# Mutating an antibody Fv against PduA

The starting design is an antibody Fv that sits across a helix and a neighbouring strand of PduA, a propanediol utilization protein from Clostridia.

Target sequence: MIFLRPAVGIIEAIGLTAAIQAADTAVKAADVQLLGYELSKGKGMVTVRFSGDVGAVTAALEAAVAAAREVSGVYASLVLPKPHEELDKLLYRQKKDNVD

Starting design: VH: EVQLQESGPSLVKPSQTLSLTCSVTGDSVTSHSWSWIRKFPGNKLEYMGYIVSKGNTYYHPSLKSRISITRDTSKNQHYLQLSSVTTEDTATYYCANEFLRYWGEGTLVTVSA VL: DIVLTQSPATLSVTPGDSVSLSCRASQSIYLNLHWYQQKSHESPRLLIKYASTLMSGIPSRFSGSGSGTDFTLSINSVETEDFGMYFCQQSVMEPYTFGGGTKLEIK

The two are predicted to dock like this:
């Protein structure tokens, strides 16, 4: 049996309203768990993170991007298929303001 | 079943405005974001921008001063305008859907005096 | 912008050969790499999304691999209809960018 860490999807939306819509859409589109959000200073960007298997995260990310674009926009989005365990404090428990 | 078709003039003079139409069938122009991409001689592809269902636009930074993407929901069409063209704007222009899965046939636009 | 470098620029092969096309990103894009085929006088066609997910209707002789910065499109036993241009494209950051393409041509 292979023990796999869940994949993580990350979307950096332009503005809080777009981020909320992205998060809501992501959890409704696939079997993913919302991990949280962080505000990025300077441009009003908000990062939303969610976890699940790679297929679920990919589907959720595409839906979230489409939803965020309808509100304001997306700066970046990505899938982390096997995040390293040392990233857990960035992905799961740590709020992070953008360093400008 | 989603089909896109570009139309417009194939020859444009320098300093004029290039205007293209994308006609969409099999989906509503307001259902997704719709994109414009161009391919230069030498096979270089450039993502130009998009328009979403609520009318927000995104434009490639290098084109922002010259580009306009608009739509007409009653005709199920979206449009590209590129002002002040030069010979460097000679390319095949494509419209596509939001994740570049459905592409139009493309239309060659030549900018020449 | 994220720069995608494709190699080789041209690949000349005989039908039946197996080939690999390379795409290298200027920074990690994780799995967010997509492959397109463009045959002569046609529009681009999405072959593979997210590095390795084959699109419906694409022959199984096509496959994709890689993550991070190094990606490969493989074609087992090239057929005559496979000749044309192949492009990679990243979806991590707007504006989306494309590689310069690899031309697959008959030897």
């Amino acid at each position: 049996m292979i023990f796999l860490r869940p994949a993580v999807g990350i979307i950096e939306a332009i503005g809080l309203t777009a981020a909320i819509q992205a998060a809501d859409t992501a959890v409704k589109a696939a079997d993913v768990q919302l991990l949280g959000y962080e505000l990025s200073k300077g441009k009003g960007m908000v990062t939303v993170r969610f976890s699940g298997d790679v297929g679920a995260v990919t589907a959720a990310l595409e839906a979230a991007v489409a939803a965020a674009r309808e509100v304001s926009g997306v700066y970046a989005s990505l899938v982390l298929p096997k995040p390293h365990e040392e990233l857990d404090k960035l992905l799961y428990r740590q709020k992070k303001d953008n360093v400008d | 079943e989603v089909q896109l078709q570009e139309s417009g003039p194939s020859l444009v003079k320098p300093s004029q405005t290039l205007s293209l139409t994308c006609s969409v069938t099999g989906d509503s122009v307001t259902s997704h974001s719709w994109s414009w991409i161009r391919k230069f001689p030498g096979n270089k592809l450039e993502y130009m921008g998009y328009i979403v269902s609520k009318g927000n636009t995104y434009y490639h930074p290098s084109l922002k001063s010259r580009i306009s993407i608009t739509r007409d929901t009653s005709k199920n069409q979206h449009y590209l305008q590129l002002s002040s063209v030069t010979t460097e704007d000679t390319a095949t222009y494509y419209c596509a859907n939001e994740f570049l899965r459905y592409w139009g046939e493309g239309t060659l636009v030549t900018v020449s005096a | 912008d994220i720069v995608l470098t494709q190699s080789p620029a041209t690949l000349s092969v005989t039908p039946g050969d197996s080939v690999s096309l390379s795409c290298r990103a200027s920074q990690s894009i994780y799995l967010n790499l997509h492959w397109y085929q463009q045959k002569s006088h046609e529009s681009p066609r999405l072959l593979i999304k997210y590095a390795s997910t084959l699109m419906s209707g694409i022959p199984s002789r096509f496959s994709g691999s890689g993550s991070g910065t190094d990606f490969t499109l493989s074609i087992n036993s090239v057929e005559t209809e496979d000749f044309g241009m192949y492009f990679c494209q990243q979806s991590v950051m707007e504006p989306y960018t494309f590689g310069g393409g690899t031309k697959l041509e008959i030897k």

Residues are numbered sequentially along each chain. The heavy-chain loops cover the target helix around E62, V65, R69 and E70. The light-chain loops follow the target strand from Y75 to P81 and also reach the helix. All structures and outcomes here are a model's predictions, presumably reasonable but never measured.

## Light-chain N32Y/S91G

What happens when one side chain grows and another disappears? N32Y/S91G underperforms in silico. Light-chain N32 rests against target L78 and light-chain S91 grazes target S77, but the variant cannot be placed reliably. Tyrosine may crowd the strand, though either mutation could be responsible.

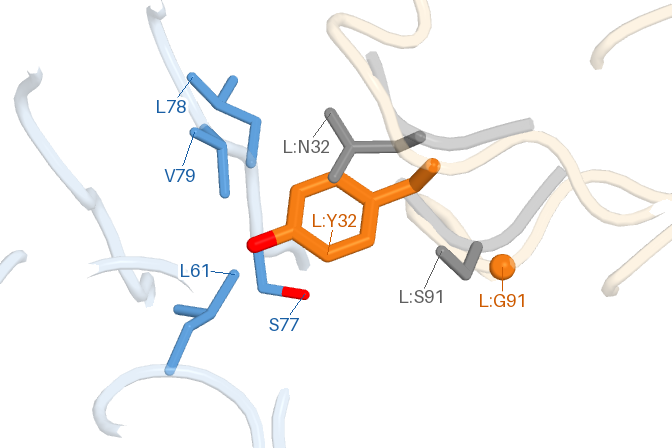
Light-chain N32Y/S91G overlaid on the earlier pose, with old side chains gray, new ones orange and target L61, S77, L78 and V79 blue. Each close-up shows one of several predicted models, with close polar atoms joined by dashes; some don't hold up in repeat predictions, and the text doesn't count them.

## Heavy-chain F99N

How does a small amide fare in place of a ring? F99N is predicted to weaken binding. The phenylalanine lies against target E62 and V65, and no dependable pose emerges without it. Asparagine probably covers this helix surface poorly.

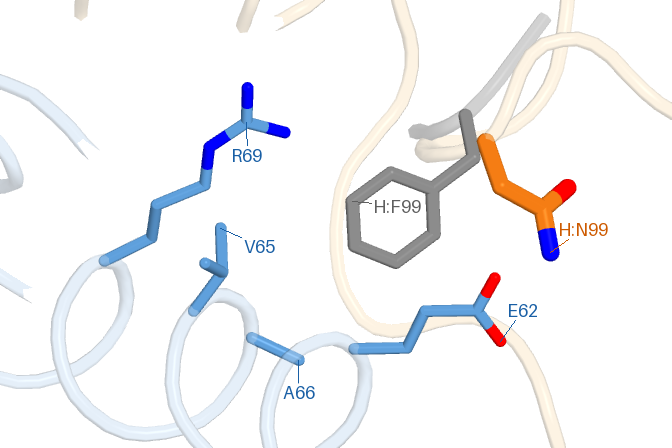
Heavy-chain F99N beside target E62, V65, A66 and R69.

## Light-chain E94I

What comes of trading an acid for a hydrophobic side chain? The predicted effect of E94I is negative. Isoleucine cannot make the glutamate's salt bridge to target R69, which plausibly explains why the pose becomes uncertain.

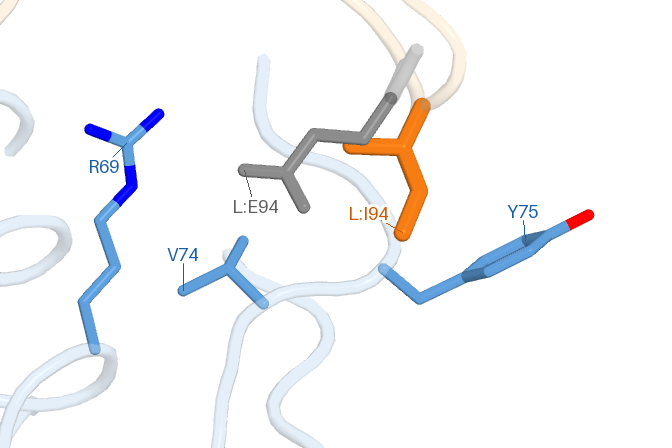
Light-chain E94I beside target R69, V74 and Y75.

## Heavy-chain S53Y

What does a ring do at this CDR-H2 position? S53Y is far superior by the score and becomes the working design. Both residues hydrogen-bond to target E70 through their backbone. Elsewhere, light-chain L31 gains contact with target L80, while heavy-chain N56 loses its bond to the backbone of target V71. These shifts do not clearly explain so large a gain.

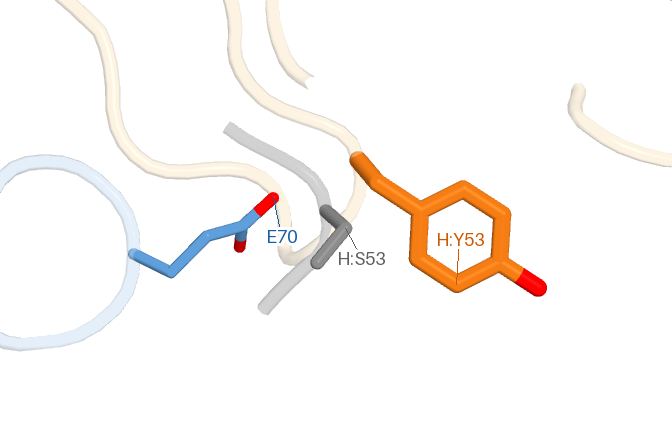
Heavy-chain S53Y beside target E70.

## Heavy-chain Y50W / light-chain V92E

How do a larger ring and a new acid fare together? Y50W/V92E is predicted to bind much more weakly. Heavy-chain Y50 lies against target R69, and light-chain V92 pairs backbone to backbone with target S77. The variant has no trustworthy pose, so crowding at the helix and a misplaced charge at the strand both remain possible.

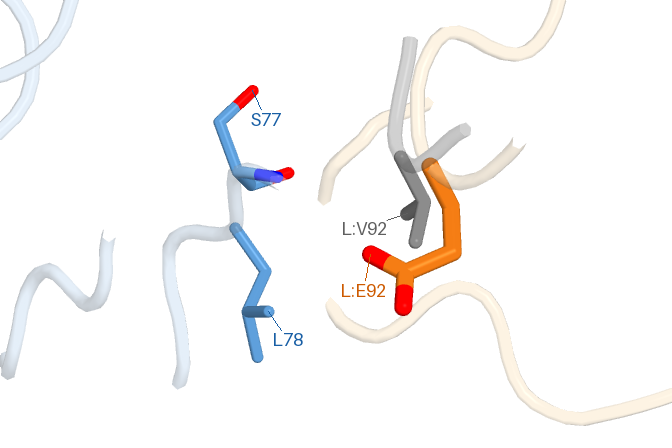
Light-chain V92E overlaid on the earlier pose, with target S77 and L78.

## Light-chain M93K

What if this flexible side chain carries a charge? M93K underperforms badly in silico. Methionine leans on target Y75, whereas lysine leaves the placement unresolved. That aromatic patch seems to prefer an uncharged, greasy partner.

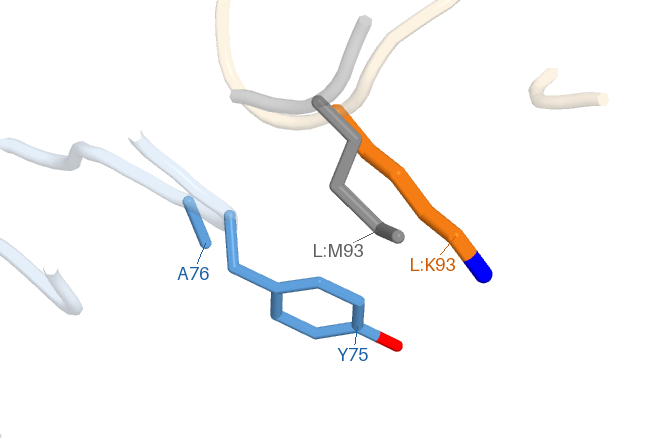
Light-chain M93K overlaid on the earlier pose, with target Y75 and A76.

## Heavy-chain S33Q / light-chain S91Q

What follows when two serines become glutamines? S33Q/S91Q is inferior by the score. Heavy-chain Q33 exchanges serine's hydrogen bond to target R69 for packing on A66 and R69 and bonds to E70 and the A66 backbone. Light-chain position 91 loses its backbone bond to target S77.

The salt bridge from light-chain E94 also goes, and light-chain L31 loses its backbone bond to target V79 and its contact with L80. The new contacts apparently fail to repay these losses.

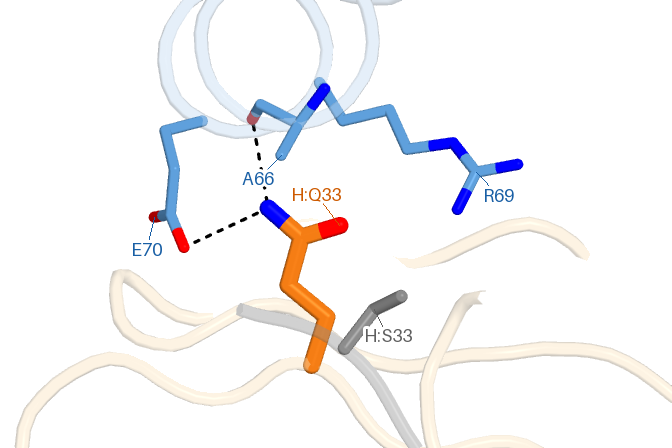
Heavy-chain S33Q beside target A66, R69 and E70.

## Heavy-chain S33G/F99L

What does shrinking two helix-facing residues do? The predicted effect of S33G/F99L is strongly negative. Glycine removes the hydroxyl that bonds to target R69, leucine replaces the ring on target E62 and V65, and the model settles on no clear pose. This step alone cannot separate the two mutations.

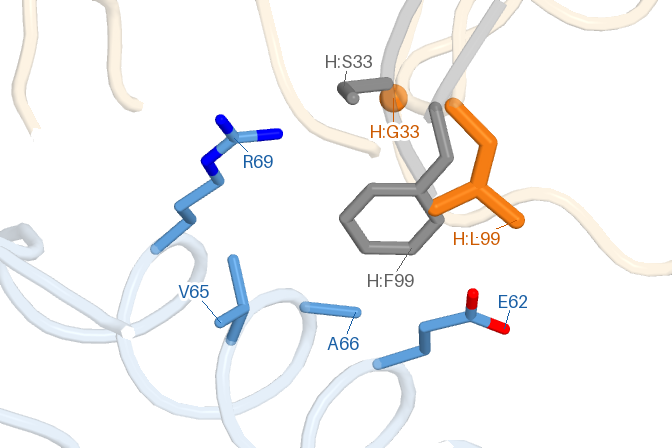
Heavy-chain S33G/F99L with target E62, V65, A66 and R69.

## Light-chain L31T/Y96F

How does the design respond to a shorter polar residue and a missing hydroxyl? L31T/Y96F is predicted to weaken binding greatly. Light-chain L31 bonds to the backbone of target V79 and covers V79, L80 and P81, while light-chain Y96 hydrogen-bonds to target R69. Threonine offers less nonpolar surface and phenylalanine lacks the hydroxyl, so either could explain the variant's uncertain placement.

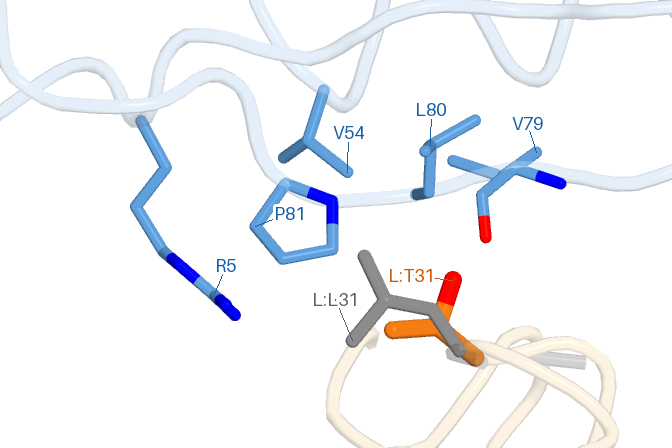
Light-chain L31T overlaid on the earlier pose, with target R5, V54, V79, L80 and P81.

## Heavy-chain R101Y

What happens when this CDR-H3 arginine becomes tyrosine? R101Y is predicted to bind more tightly and is carried forward. Arginine has no consistent target contact, whereas tyrosine hydrogen-bonds to target E62, suggesting that geometry matters more here than opposite charge. Meanwhile, heavy-chain E98 comes to rest against target R69, and heavy-chain S33 loses its bond to that residue.

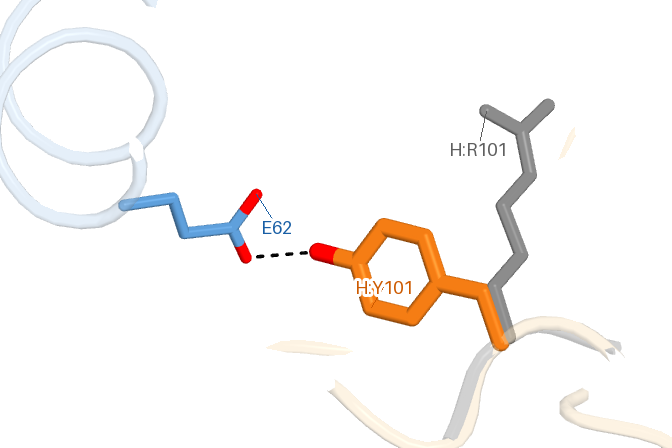
Heavy-chain R101Y beside target E62.

## Heavy-chain Y101A / light-chain Y96H

What if two tyrosines are replaced at once? Y101A/Y96H is far inferior by the score. Heavy-chain Y101 bonds to target E62 and light-chain Y96 to target R69, and no reliable pose survives their replacement. Alanine cannot make the first bond and histidine may be too short for the second, but their separate costs are unknown.

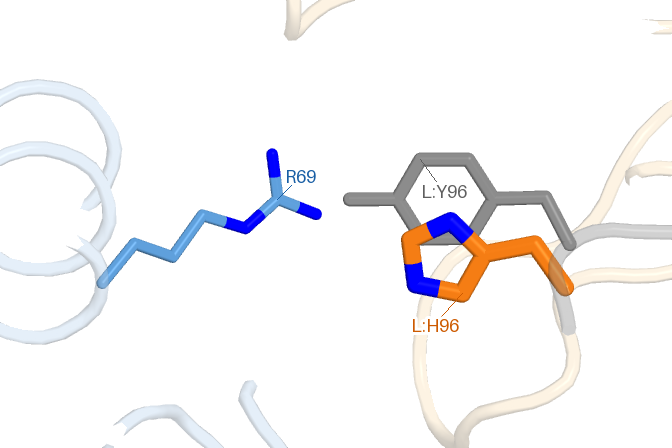
Light-chain Y96H beside target R69.

## Heavy-chain S33G/Y53T

How do smaller residues in CDR-H1 and CDR-H2 fare? S33G/Y53T outperforms the working design in silico, and both mutations are kept. Heavy-chain S33 by now only brushes target E70, and glycine makes no lasting contact. Threonine retains the backbone bond to E70 and adds one through its side chain, while heavy-chain F99 extends its contact to target A66. The added bond is a plausible cause, though neither mutation is tested alone.

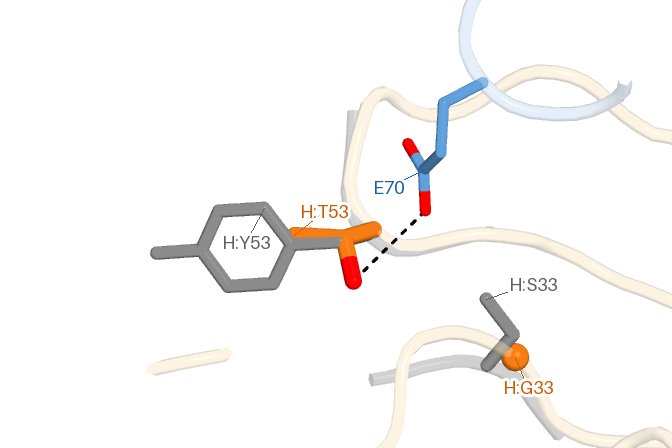
Heavy-chain S33G/Y53T with target E70.

## Heavy-chain T53N / light-chain L31V

What do two fairly conservative swaps bring? T53N/L31V is predicted to bind more weakly. Asparagine keeps only the backbone bond to target E70. Valine still touches target V79 and P81, but loses L80 and the backbone pairing with V79. Either loss could contribute.

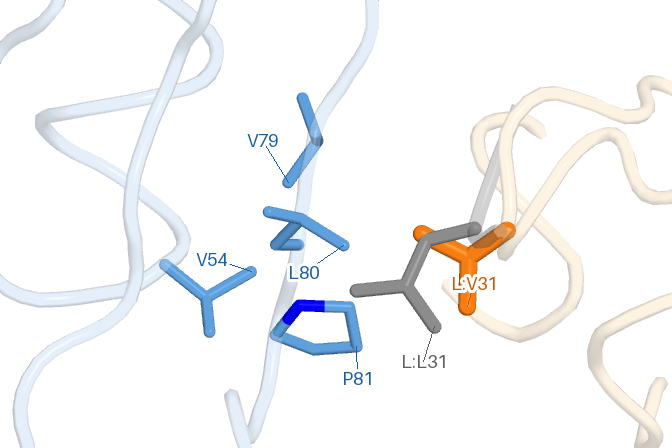
Light-chain L31V beside target V54, V79, L80 and P81.

## Heavy-chain F99L

What does leucine do here on its own? F99L underperforms by a wide margin in silico. Phenylalanine spans target E62, V65 and A66, while the leucine variant finds no convincing pose. Together with F99N, this suggests that the ring's size and shape matter beyond simple hydrophobicity. It also makes leucine the likelier culprit in S33G/F99L.

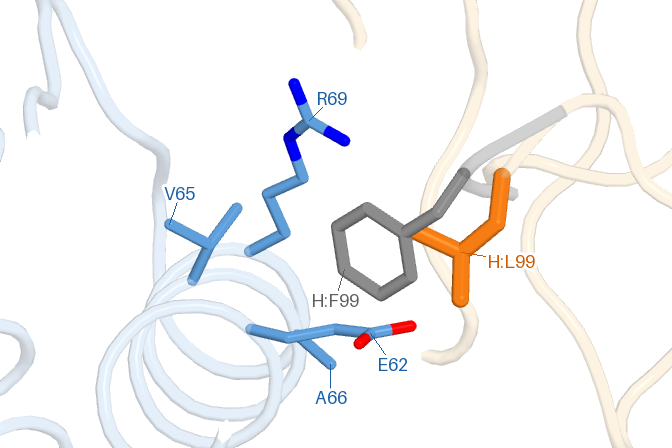
Heavy-chain F99L beside target E62, V65, A66 and R69.

## Heavy-chain N56K / light-chain V92S

What results from introducing a lysine and a serine? N56K/V92S has a strongly negative predicted effect. Heavy-chain position 56 moves its hydrogen bonding from the backbone of target R69 and E70 to that of V71. Light-chain S92 keeps the backbone pairing with target S77 but lacks valine's packing against L78.

Light-chain N32 gains a bond to the target S77 backbone, but light-chain Y50 loses its bond to target E62 and heavy-chain E98 leaves target A66. The cost may be spread across the interface.

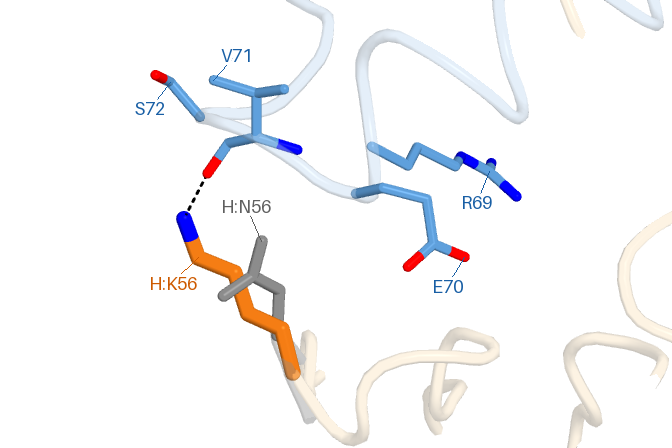
Heavy-chain N56K beside target R69, E70, V71 and S72.

## Heavy-chain E98K

What does reversing this charge do? E98K is predicted to weaken binding sharply. Glutamate lies against target A66 and R69 and forms a salt bridge with the latter. With lysine, the antibody adopts a different pose in which that residue merely skims target V27. Repulsion from R69 is a likely reason.

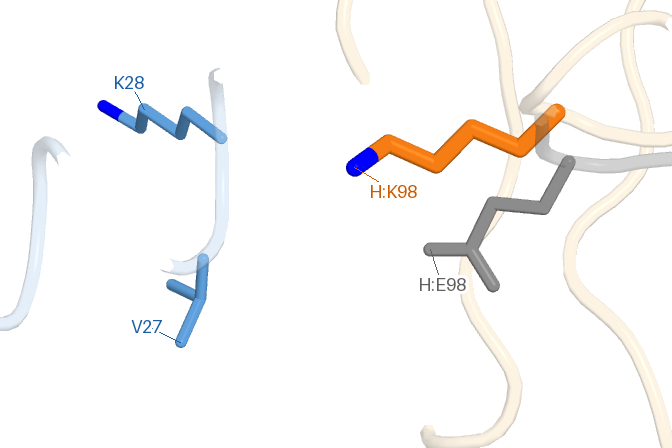
Heavy-chain E98K with the old binder overlaid on the new pose, near target V27 and K28.

## The final design and what the target wants

The best design overall carries heavy-chain S33G/S53T/R101Y and an unchanged light chain. It is far superior to the start by the score, and its interface is predicted with confidence.

Final sequence: VH: EVQLQESGPSLVKPSQTLSLTCSVTGDSVTSHGWSWIRKFPGNKLEYMGYIVTKGNTYYHPSLKSRISITRDTSKNQHYLQLSSVTTEDTATYYCANEFLYYWGEGTLVTVSA VL: DIVLTQSPATLSVTPGDSVSLSCRASQSIYLNLHWYQQKSHESPRLLIKYASTLMSGIPSRFSGSGSGTDFTLSINSVETEDFGMYFCQQSVMEPYTFGGGTKLEIK

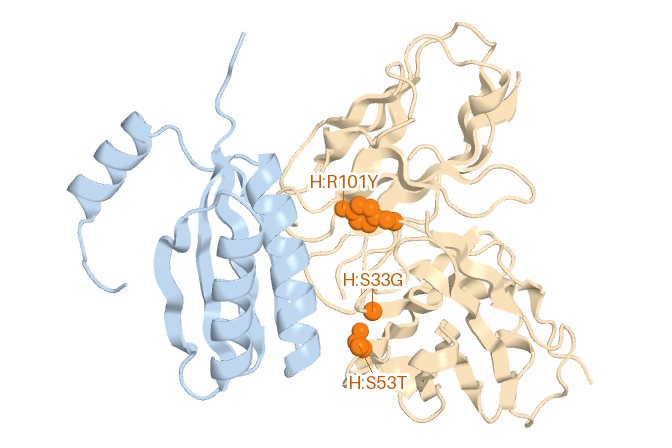
The whole final complex, with the target pale blue, the binder pale orange and the side chains that differ from the start as orange spheres.

On the helix, the predictions favor surrounding target R69 with acids (heavy-chain E98, light-chain E94) and tyrosines (heavy-chain Y50, light-chain Y96). They favor phenylalanine at heavy-chain 99 over target E62, V65 and A66, with tyrosines at heavy-chain 101 and light-chain 50 bonding to E62. Target E70 is held by the CDR-H2 backbone and by threonine at heavy-chain 53, favored in combination with glycine at heavy-chain 33.

Along the strand, they favor backbone pairing with target S77 and V79, plus nonpolar cover from light-chain L31, V92 and M93.

They disfavor removing or reversing the acids beside target R69, replacing the ring at heavy-chain 99 and putting lysine at light-chain 93. On the less direct evidence of paired mutations, they also disfavor smaller or more polar residues at light-chain 31 and 92.